# Changing a nanobody against a PqqD family protein

The target, a PqqD family protein from an Oscillospiraceae bacterium: MPPWWPFRECKRRIDMIRSDEFIKRKIGTQFVIVAVGTASKKFSGMISVNSTGSFIWDQLEKNITMDELVAALTDYYDIDAETARRDAEGFVDTLKGVGAIAE

The starting binder, a 117-residue nanobody: EVQLVESGGGLVQPGGSLRLSCAASGGTSPNGSMGWFRQAPGKEREFVAAINGGGEITAYADSVKGRFTISADNSKNTAYLQMNSLKPEDTAVYYCAKFGFNGNPDWGQGTLVTVSS

Backbone model:
């Protein structure tokens, strides 16, 4: 964090959106996410998600903050906010690690 | 300070199996994900596998899918890579990575896997 900050990040909206170079497909009972176009040259693999992961992926179709994503999870699932945040943050971090988050 | 320690590398014959471990210690990252990368001599580091702590997402490189399995034990802050049906082309230094929310991974020092007759 820059040295002059007392609260620079805590009031700024930080949007997340999935890369449009990755698409979700249903294969049997599973959901997979594959790279297409230019991204397929950087990532040659398969990303598998469960139903919760598929839900998170769908929420990332449009710009969304982590707080909004957590709210969507707690509204759709019977889970507490702490668990929803932990799972959502780990999910997004994994997507960033494979290049599937645009920003 | 987060430290990642890989273990389980070694010499194995083609068709053999190895299990790599990556223990994270030091800092706290309650929602970080963990992954494995590898680097063969003369090649760039390449993605192998990743998993999030909640198990909602797993990812594998095509070259290892069906042969390697990533798993995590959140109580021990440890990730595992089970490598079955090993081939000579799997020979590489395997690096554990822990991804944070900002996208800058922490890396381990690596563990060497040699698959040779």
């Amino acid at each position: 964090m820059p040295p002059w900050w007392p609260f620079r990040e805590c009031k700024r909206r930080i949007d997340m959106i999935r890369s449009d170079e990755f698409i979700k497909r249903k294969i049997g009972t599973q959901f997979v996410i594959v790279a297409v176009g230019t991204a397929s040259k950087k990532f040659s693999g398969m990303i598998s998600v469960n139903s919760t992961g598929s839900f998170i992926w769908d929420q990332l179709e449009k710009n969304i903050t982590m707080d909004e994503l957590v709210a969507a999870l707690t509204d759709y699932y019977d889970i507490d906010a702490e668990t929803a945040r932990r799972d959502a943050e780990g999910f997004v971090d994994t997507l960033k690690g494979v290049g599937a988050i645009a920003e | 300070e987060v430290q990642l320690v890989e273990s389980g590398g070694g010499l194995v014959q083609p068709g053999g199996s190895l299990r790599l471990s990556c223990a994270a210690s030091g800092g706290t990252s309650p929602n970080g994900s963990m992954g494995w990368f590898r680097q063969a001599p003369g090649k760039e580091r390449e993605f192998v596998a990743a998993i999030n702590g909640g198990g909602e997402i797993t990812a594998y490189a095509d070259s290892v899918k069906g042969r390697f399995t990533i798993s995590a034990d959140n109580s021990k802050n440890t990730a595992y890579l089970q490598m079955n049906s090993l081939k000579p082309e799997d020979t590489a230094v395997y690096y554990c990575a822990k991804f944070g929310f900002n996208g800058n991974p922490d890396w381990g020092q690596g563990t060497l896997v040699t698959v040779s007759s």

The target site spans a strand from Gly45 to Val49, its flanking loops, a helix containing Thr52 and Gly53, and another running from Arg86 to Val98. The binder's CDR2 and adjoining framework lie along the strand, while CDR1 and CDR3 meet the latter helix. Numbering is sequential along each chain.

All structures and binding outcomes here are computed, not measured. Each design changes the parent sequence, meaning the best binder so far, and is compared with it.

## E56L/A59L/G100L/F101R

Is binding lower or higher after E56L/A59L/G100L/F101R?

Prediction: Higher. This becomes the parent sequence.

In CDR2, Leu56 keeps the backbone hydrogen bond to target Asn50, adds packing on Gly53 and removes a negative charge beside Asp87. Binder Leu59 extends from target Ile47 to Phe43, Thr94 and Val98. In CDR3, Arg101 forms salt bridges with target Glu89 and Asp93, while Leu100 makes little contact. Better charge matching plausibly helps, but the pose shifts and no change is isolated.

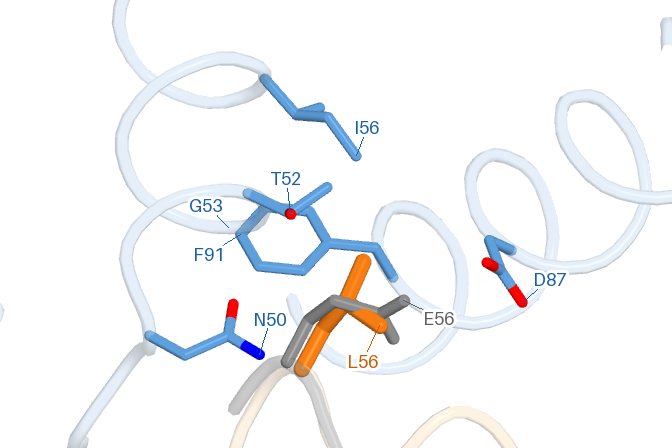
E56L beside target Asn50, Gly53, Asp87 and Phe91, with the old side chain gray, the new one orange and target residues blue. Only one of the repeated predictions is pictured each time, with dashes for its possible hydrogen bonds; the discussion ignores those that don't recur across predictions.

## L56D

True or false: L56D changes binding very little.

Prediction: False; binding deteriorates sharply.

No reliable pose emerges. Binder Leu56 rests against target Thr52, Gly53, Asp87 and Phe91, and aspartate probably sacrifices that packing while bringing like charges together. The starting glutamate does hold a pose, perhaps because its longer chain can still pack.

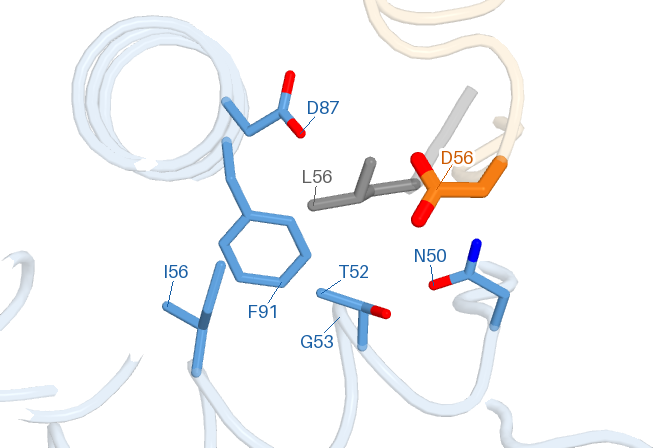
L56D laid onto the parent's pose, near target Thr52, Asp87 and Phe91.

## S29F/L59A

Does S29F/L59A give tighter, looser or the same binding?

Prediction: Tighter. Both changes carry forward.

CDR1 position 29 has no lasting target contact with either side chain. Restoring binder Ala59 shrinks its packing to target Ile47 alone, but the pose shifts: binder Ser33 hydrogen-bonds to target Thr94 and the Gly90 backbone, and binder Phe47 regains target Val98. Alanine may let the binder sit better, although Phe29 could also contribute.

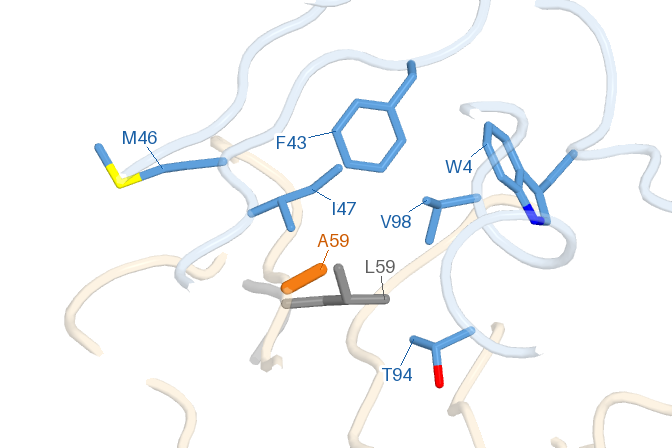
L59A among target Phe43, Ile47, Thr94 and Val98.

## I51E/G54L/L56K/F99H

Could I51E/G54L/L56K/F99H boost affinity?

Prediction: No, it likely reduces binding greatly.

Binder Lys56 keeps its backbone bond but loses packing on target Gly53, Asp87 and Phe91, so an opposite charge near Asp87 seems no substitute for leucine's fit. In CDR3, His99 only grazes target Asp93, where phenylalanine lies against Asp93 and Gly97. Binder Glu51 and Leu54 offer little contact, and Arg101 loses its salt bridge to target Asp93.

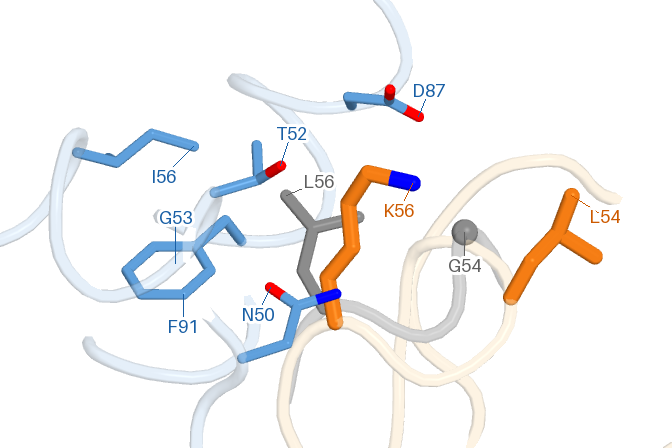
L56K and G54L near target Asn50, Thr52, Asp87 and Phe91.

## R101I

Does R101I leave binding lower or higher?

Prediction: Much lower.

Binder Ile101 packs on target Val92 and makes backbone hydrogen bonds to Asp93 and Lys96, but cannot form arginine's salt bridges with Glu89 and Asp93. Binder Ser33 also loses its bond to target Thr94. This single change suggests that the helix's acidic patch favors a positive partner over a hydrophobic one, even with target Lys96 nearby.

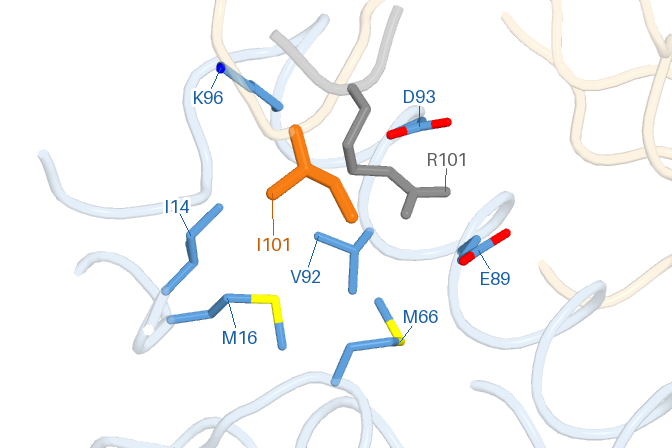
R101I beside target Glu89, Val92, Asp93 and Lys96.

## A50T/G54S

True or false: A50T/G54S makes little difference to binding.

Prediction: False; binding falls steeply.

The model finds no dependable pose. In the parent sequence, CDR2 residue Ala50 brushes target Thr94 and Val98, and Gly54 brushes target Asp87. Threonine may crowd the helix, or serine may disturb a turn that needs glycine's flexibility. Slight contact does not guarantee spare room.

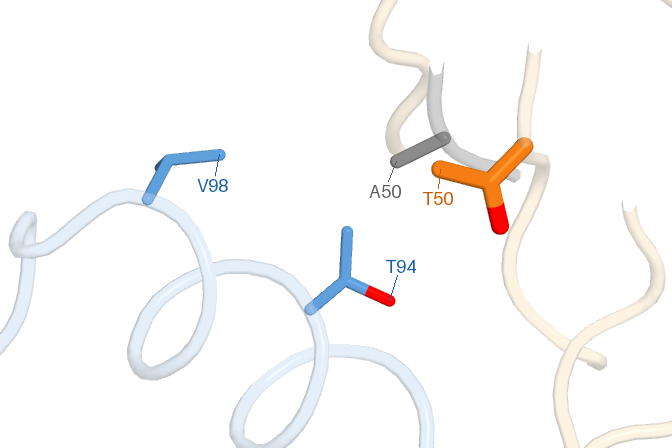
A50T near target Thr94 and Val98.

## P30L/L56F/F99Y/G103A

What is the verdict on P30L/L56F/F99Y/G103A: tighter, looser or the same?

Prediction: Far looser.

The binder cannot be placed with confidence. Its Pro30 and Gly103 have no persistent target contacts in the parent sequence, though they may shape their loops. The other changes alter packing residues: position 56 against target Phe91, and position 99 against target Asp93 and Gly97. Any of them could be responsible.

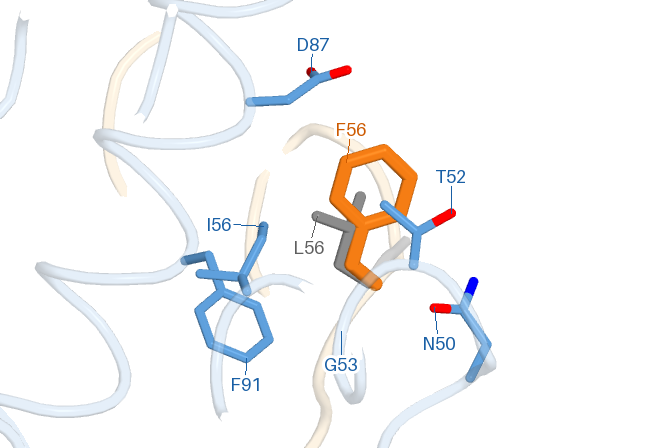
L56F among target Asn50, Thr52, Asp87 and Phe91.

## N31Y/A50N/L56F/F99Q

Could N31Y/A50N/L56F/F99Q strengthen binding?

Prediction: No, it likely weakens binding severely.

Again no trustworthy pose appears. Binder Asn31, which touches target Arg86, and Ala50, near target Thr94, both grow, while position 99 loses the ring that lies on the helix. L56F recurs, making it a suspect, but it never appears alone.

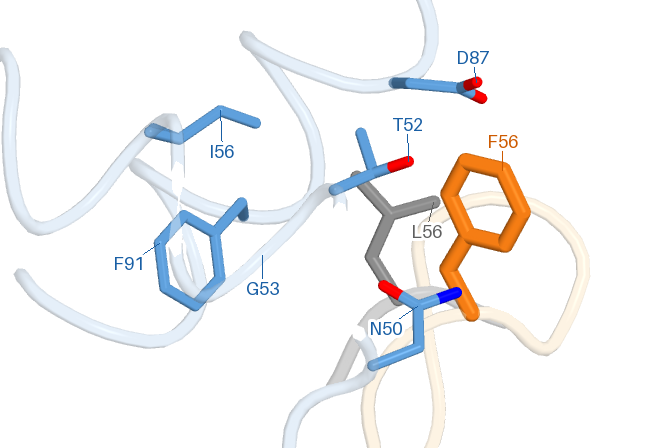
L56F with target Gly53, Ile56, Asp87 and Phe91.

## S33H/G55T/L56G/I57P

Is binding lower or higher with S33H/G55T/L56G/I57P?

Prediction: Far lower.

No convincing complex forms. The changes replace binder Ser33, which bonds to target Gly90 and Thr94, and remove the leucine and isoleucine that pack on target Phe91. Threonine at 55 and proline at 57 may also distort the CDR2 backbone where it pairs with the target strand.

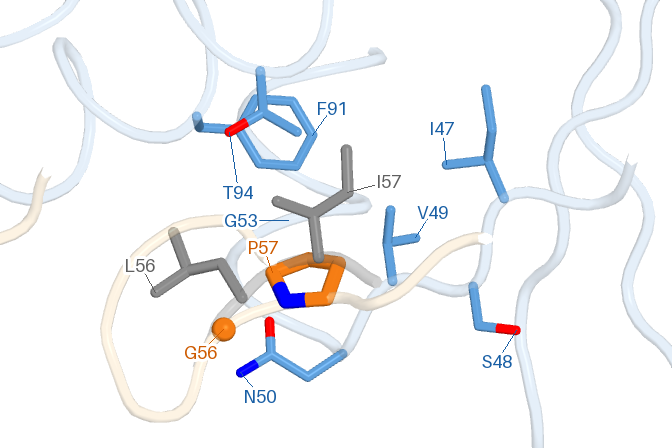
L56G and I57P laid onto the parent's pose, near target Ile47, Val49, Asn50 and Phe91.

## I51V/L56W/F99Y/P105Y

True or false: binding barely moves with I51V/L56W/F99Y/P105Y.

Prediction: False; binding deteriorates.

Binder Trp56 reaches further, to target Ile56, Leu73 and Ala88. Binder Tyr99 adds packing on target Lys96, Tyr105 bonds to the target's Gly97 backbone, and Val51 grazes target Thr94 as isoleucine does. However, binder Arg101 loses its salt bridges to target Glu89 and Asp93. As with R101I, that loss may outweigh the new contacts.

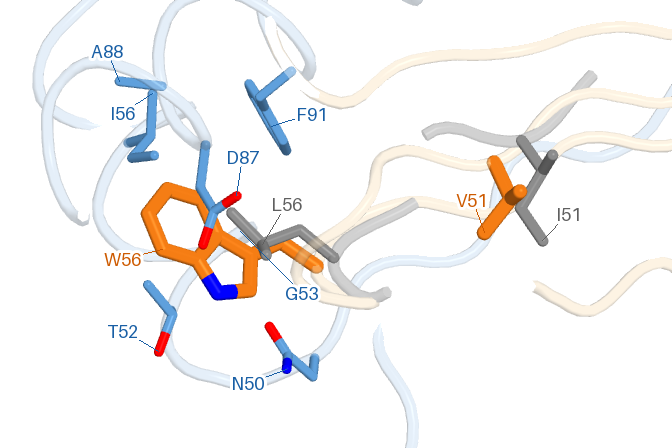
L56W and I51V, with target Ile56, Asp87, Ala88 and Phe91.

## I57V/N104V

Is binding tighter, looser or the same with I57V/N104V?

Prediction: About the same. The parent sequence stays.

Binder Ile57 sits between the target's strand and helix. Valine gives up target Ile47 and Leu95 but keeps Val49, Phe91 and Thr94, apparently enough hydrophobic packing. CDR3 position 104 makes no regular contact before or after.

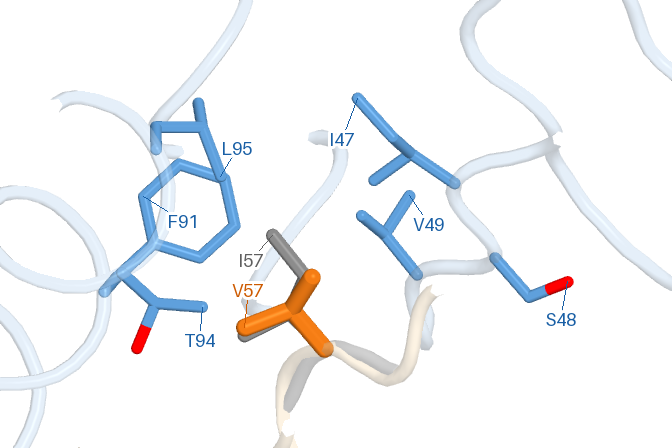
I57V among target Ile47, Val49, Phe91, Thr94 and Leu95.

## A50R/L56Q/F99W/G103D

Could A50R/L56Q/F99W/G103D raise affinity?

Prediction: No, it likely lowers affinity sharply.

There is no reliable pose to inspect. Arginine may be too large for binder Ala50's place by target Thr94 and Val98, and Gln56 would bring a polar group against target Phe91. The bulkier Trp99 and newly charged Asp103 in CDR3 further obscure the cause.

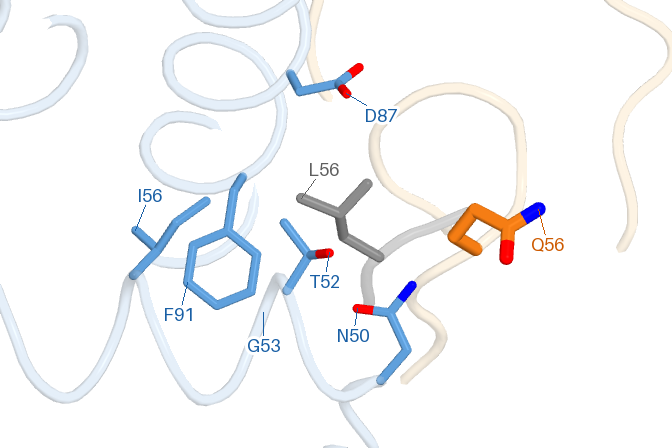
L56Q laid onto the parent's pose, beside target Asn50, Asp87 and Phe91.

## N52D

Is binding lower or higher after N52D?

Prediction: Higher. The change joins the parent sequence.

In CDR2, Asn52 packs against target Gly90, whereas Asp52 only brushes Gly90, Phe91 and Thr94. The gain belongs to this single change, which adds a negative charge at nearly the same size, but the contacts do not explain it.

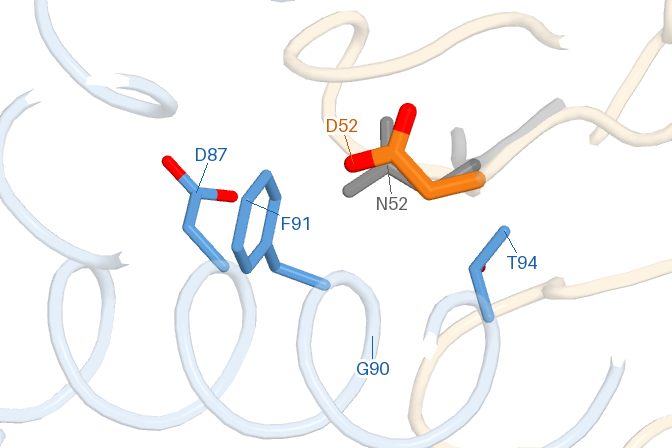
N52D near target Asp87, Gly90, Phe91 and Thr94.

## N102S/P105I

True or false: N102S/P105I has little effect on binding.

Prediction: True. Neither change is kept.

CDR3 position 102 stays clear of the target, and Ile105 gains only a glancing contact with target Gly97. Both seem peripheral to the interface.

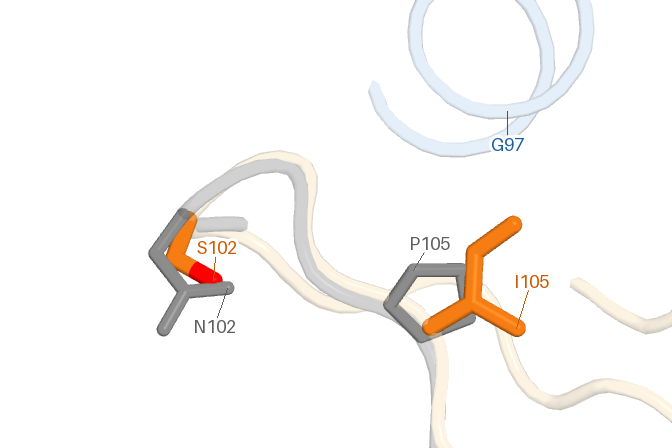
N102S and P105I, with target Gly97.

## I57S

Which verdict fits I57S: tighter, looser or the same?

Prediction: Much looser.

The model no longer settles on a pose. Small, polar serine probably cannot cover target Ile47, Val49, Phe91, Thr94 and Leu95 as binder Ile57 does. Together with the valine design, this suggests the position can lose a little size but needs a hydrophobic side chain.

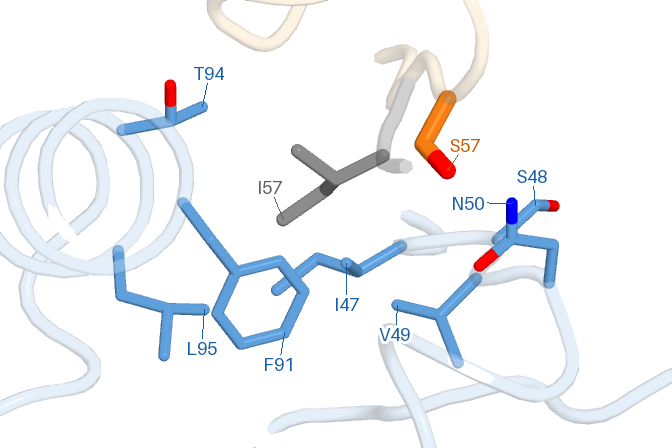
I57S laid onto the parent's pose, among target Ile47, Val49, Phe91 and Leu95.

## L56I/T58I/F99I/G103P

Could L56I/T58I/F99I/G103P boost binding?

Prediction: No, it likely reduces binding greatly.

Binder Ile56 and Ile58 keep the backbone bonds to target Asn50 and Ser48, but Ile56 no longer packs on Asn50 or Gly53. Binder Ile99 only skims the helix where phenylalanine covers target Asp93, Thr94 and Gly97. Binder Pro103 loses a slight contact with target Lys96, and Arg101 loses its backbone bond there. Shape seems to matter as well as hydrophobicity, though no change is isolated.

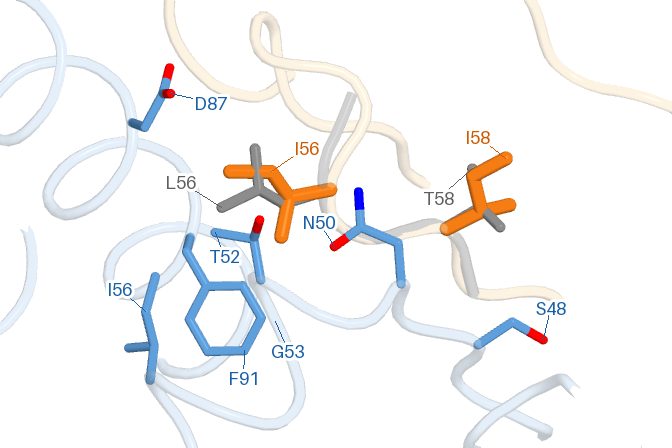
L56I and T58I beside target Ser48, Asn50, Gly53 and Phe91.

## N102S

Is binding lower or higher with N102S alone?

Prediction: Neither; essentially the same. The parent sequence stays.

Neither asparagine nor serine at this CDR3 position engages the target steadily, which fits the earlier N102S/P105I design.

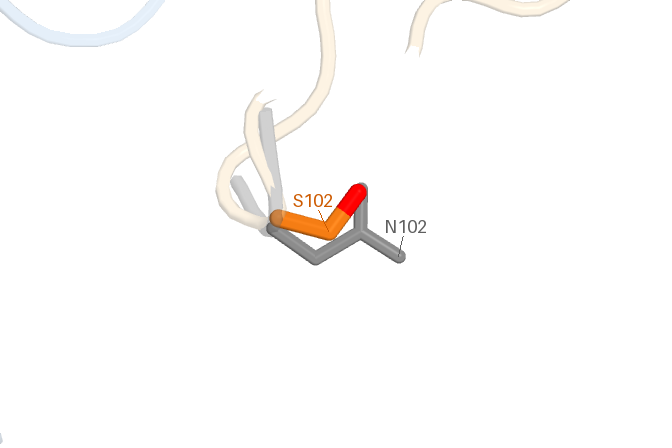
N102S, with no target residue close enough to be drawn.

## G103E

True or false: G103E changes binding very little.

Prediction: True. The change is not kept.

Binder Glu103 grazes target Lys96, as glycine does, without forming a salt bridge. Binder Arg101 loses packing on target Asp93 but keeps its salt bridges. An opposite charge that is merely nearby seems to add little.

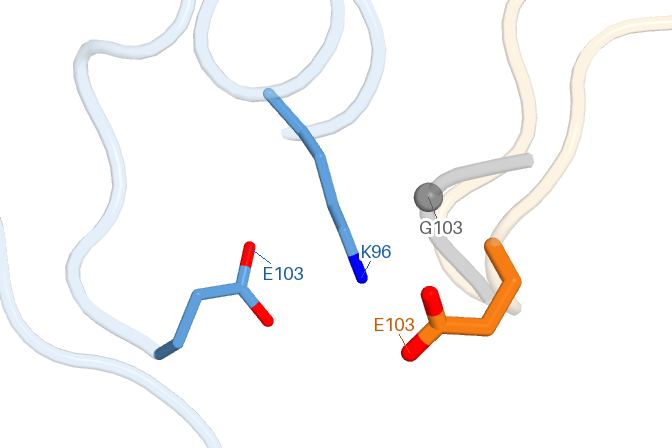
The binder's G103E near the target's Lys96 and Glu103.

## I51L/D52E

Does I51L/D52E make binding tighter, looser or the same?

Prediction: Far looser.

These conservative changes leave no credible pose. Binder Ile51 lightly touches target Thr94, and Asp52 lies close to target Gly90, Phe91 and Thr94. Glutamate's extra length may crowd the helix, or leucine may reshape CDR2. This design cannot separate the two.

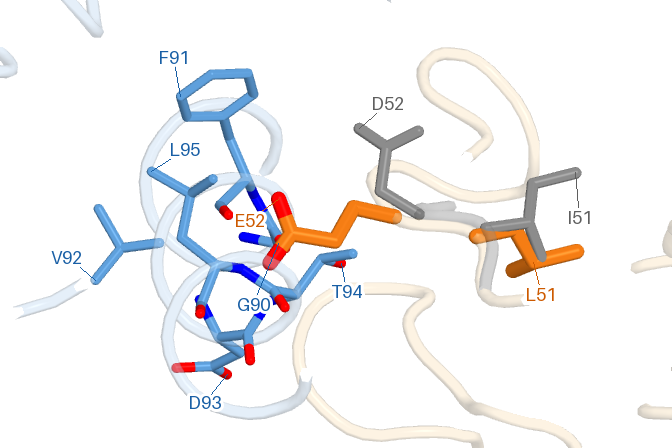
D52E and I51L laid onto the parent's pose, near target Gly90, Phe91 and Thr94.

## What this target wants

The best design carries S29F/N52D/E56L/G100L/F101R and is predicted to bind far better than the start, with a confidently modelled interface.

Its sequence: EVQLVESGGGLVQPGGSLRLSCAASGGTFPNGSMGWFRQAPGKEREFVAAIDGGGLITAYADSVKGRFTISADNSKNTAYLQMNSLKPEDTAVYYCAKFLRNGNPDWGQGTLVTVSS

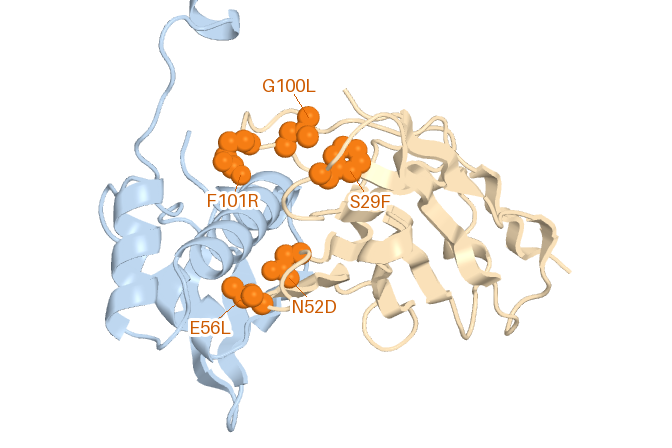
The final complex, with the target pale blue, the binder pale orange and side chains that differ from the start as orange spheres.

The predictions favor a binder that pairs with the target strand: the backbones of binder Leu56, Thr58, Tyr60 and Asp62 bond to target Asn50, Ser48, Met46 and Ser44, respectively. Beside this pairing, they favor leucine at binder position 56, against target Gly53 and Phe91, and isoleucine or valine at 57, between strand and helix.

Along the helix, they favor binder Arg101 to meet target Glu89 and Asp93, and aspartate over asparagine at binder position 52. The best design also retains Ser33, bonded to target Gly90 and Thr94, the flat ring of Phe99, and small residues at 50, 54 and 59, though these positions are only changed in combination. Binder positions 102 to 105 appear more forgiving.

The predictions argue against aspartate at 56, serine at 57 and changes that break Arg101's salt bridges. They also call for caution with larger side chains at 50, 52 and 54, and with extra packing that comes at the expense of existing polar contacts.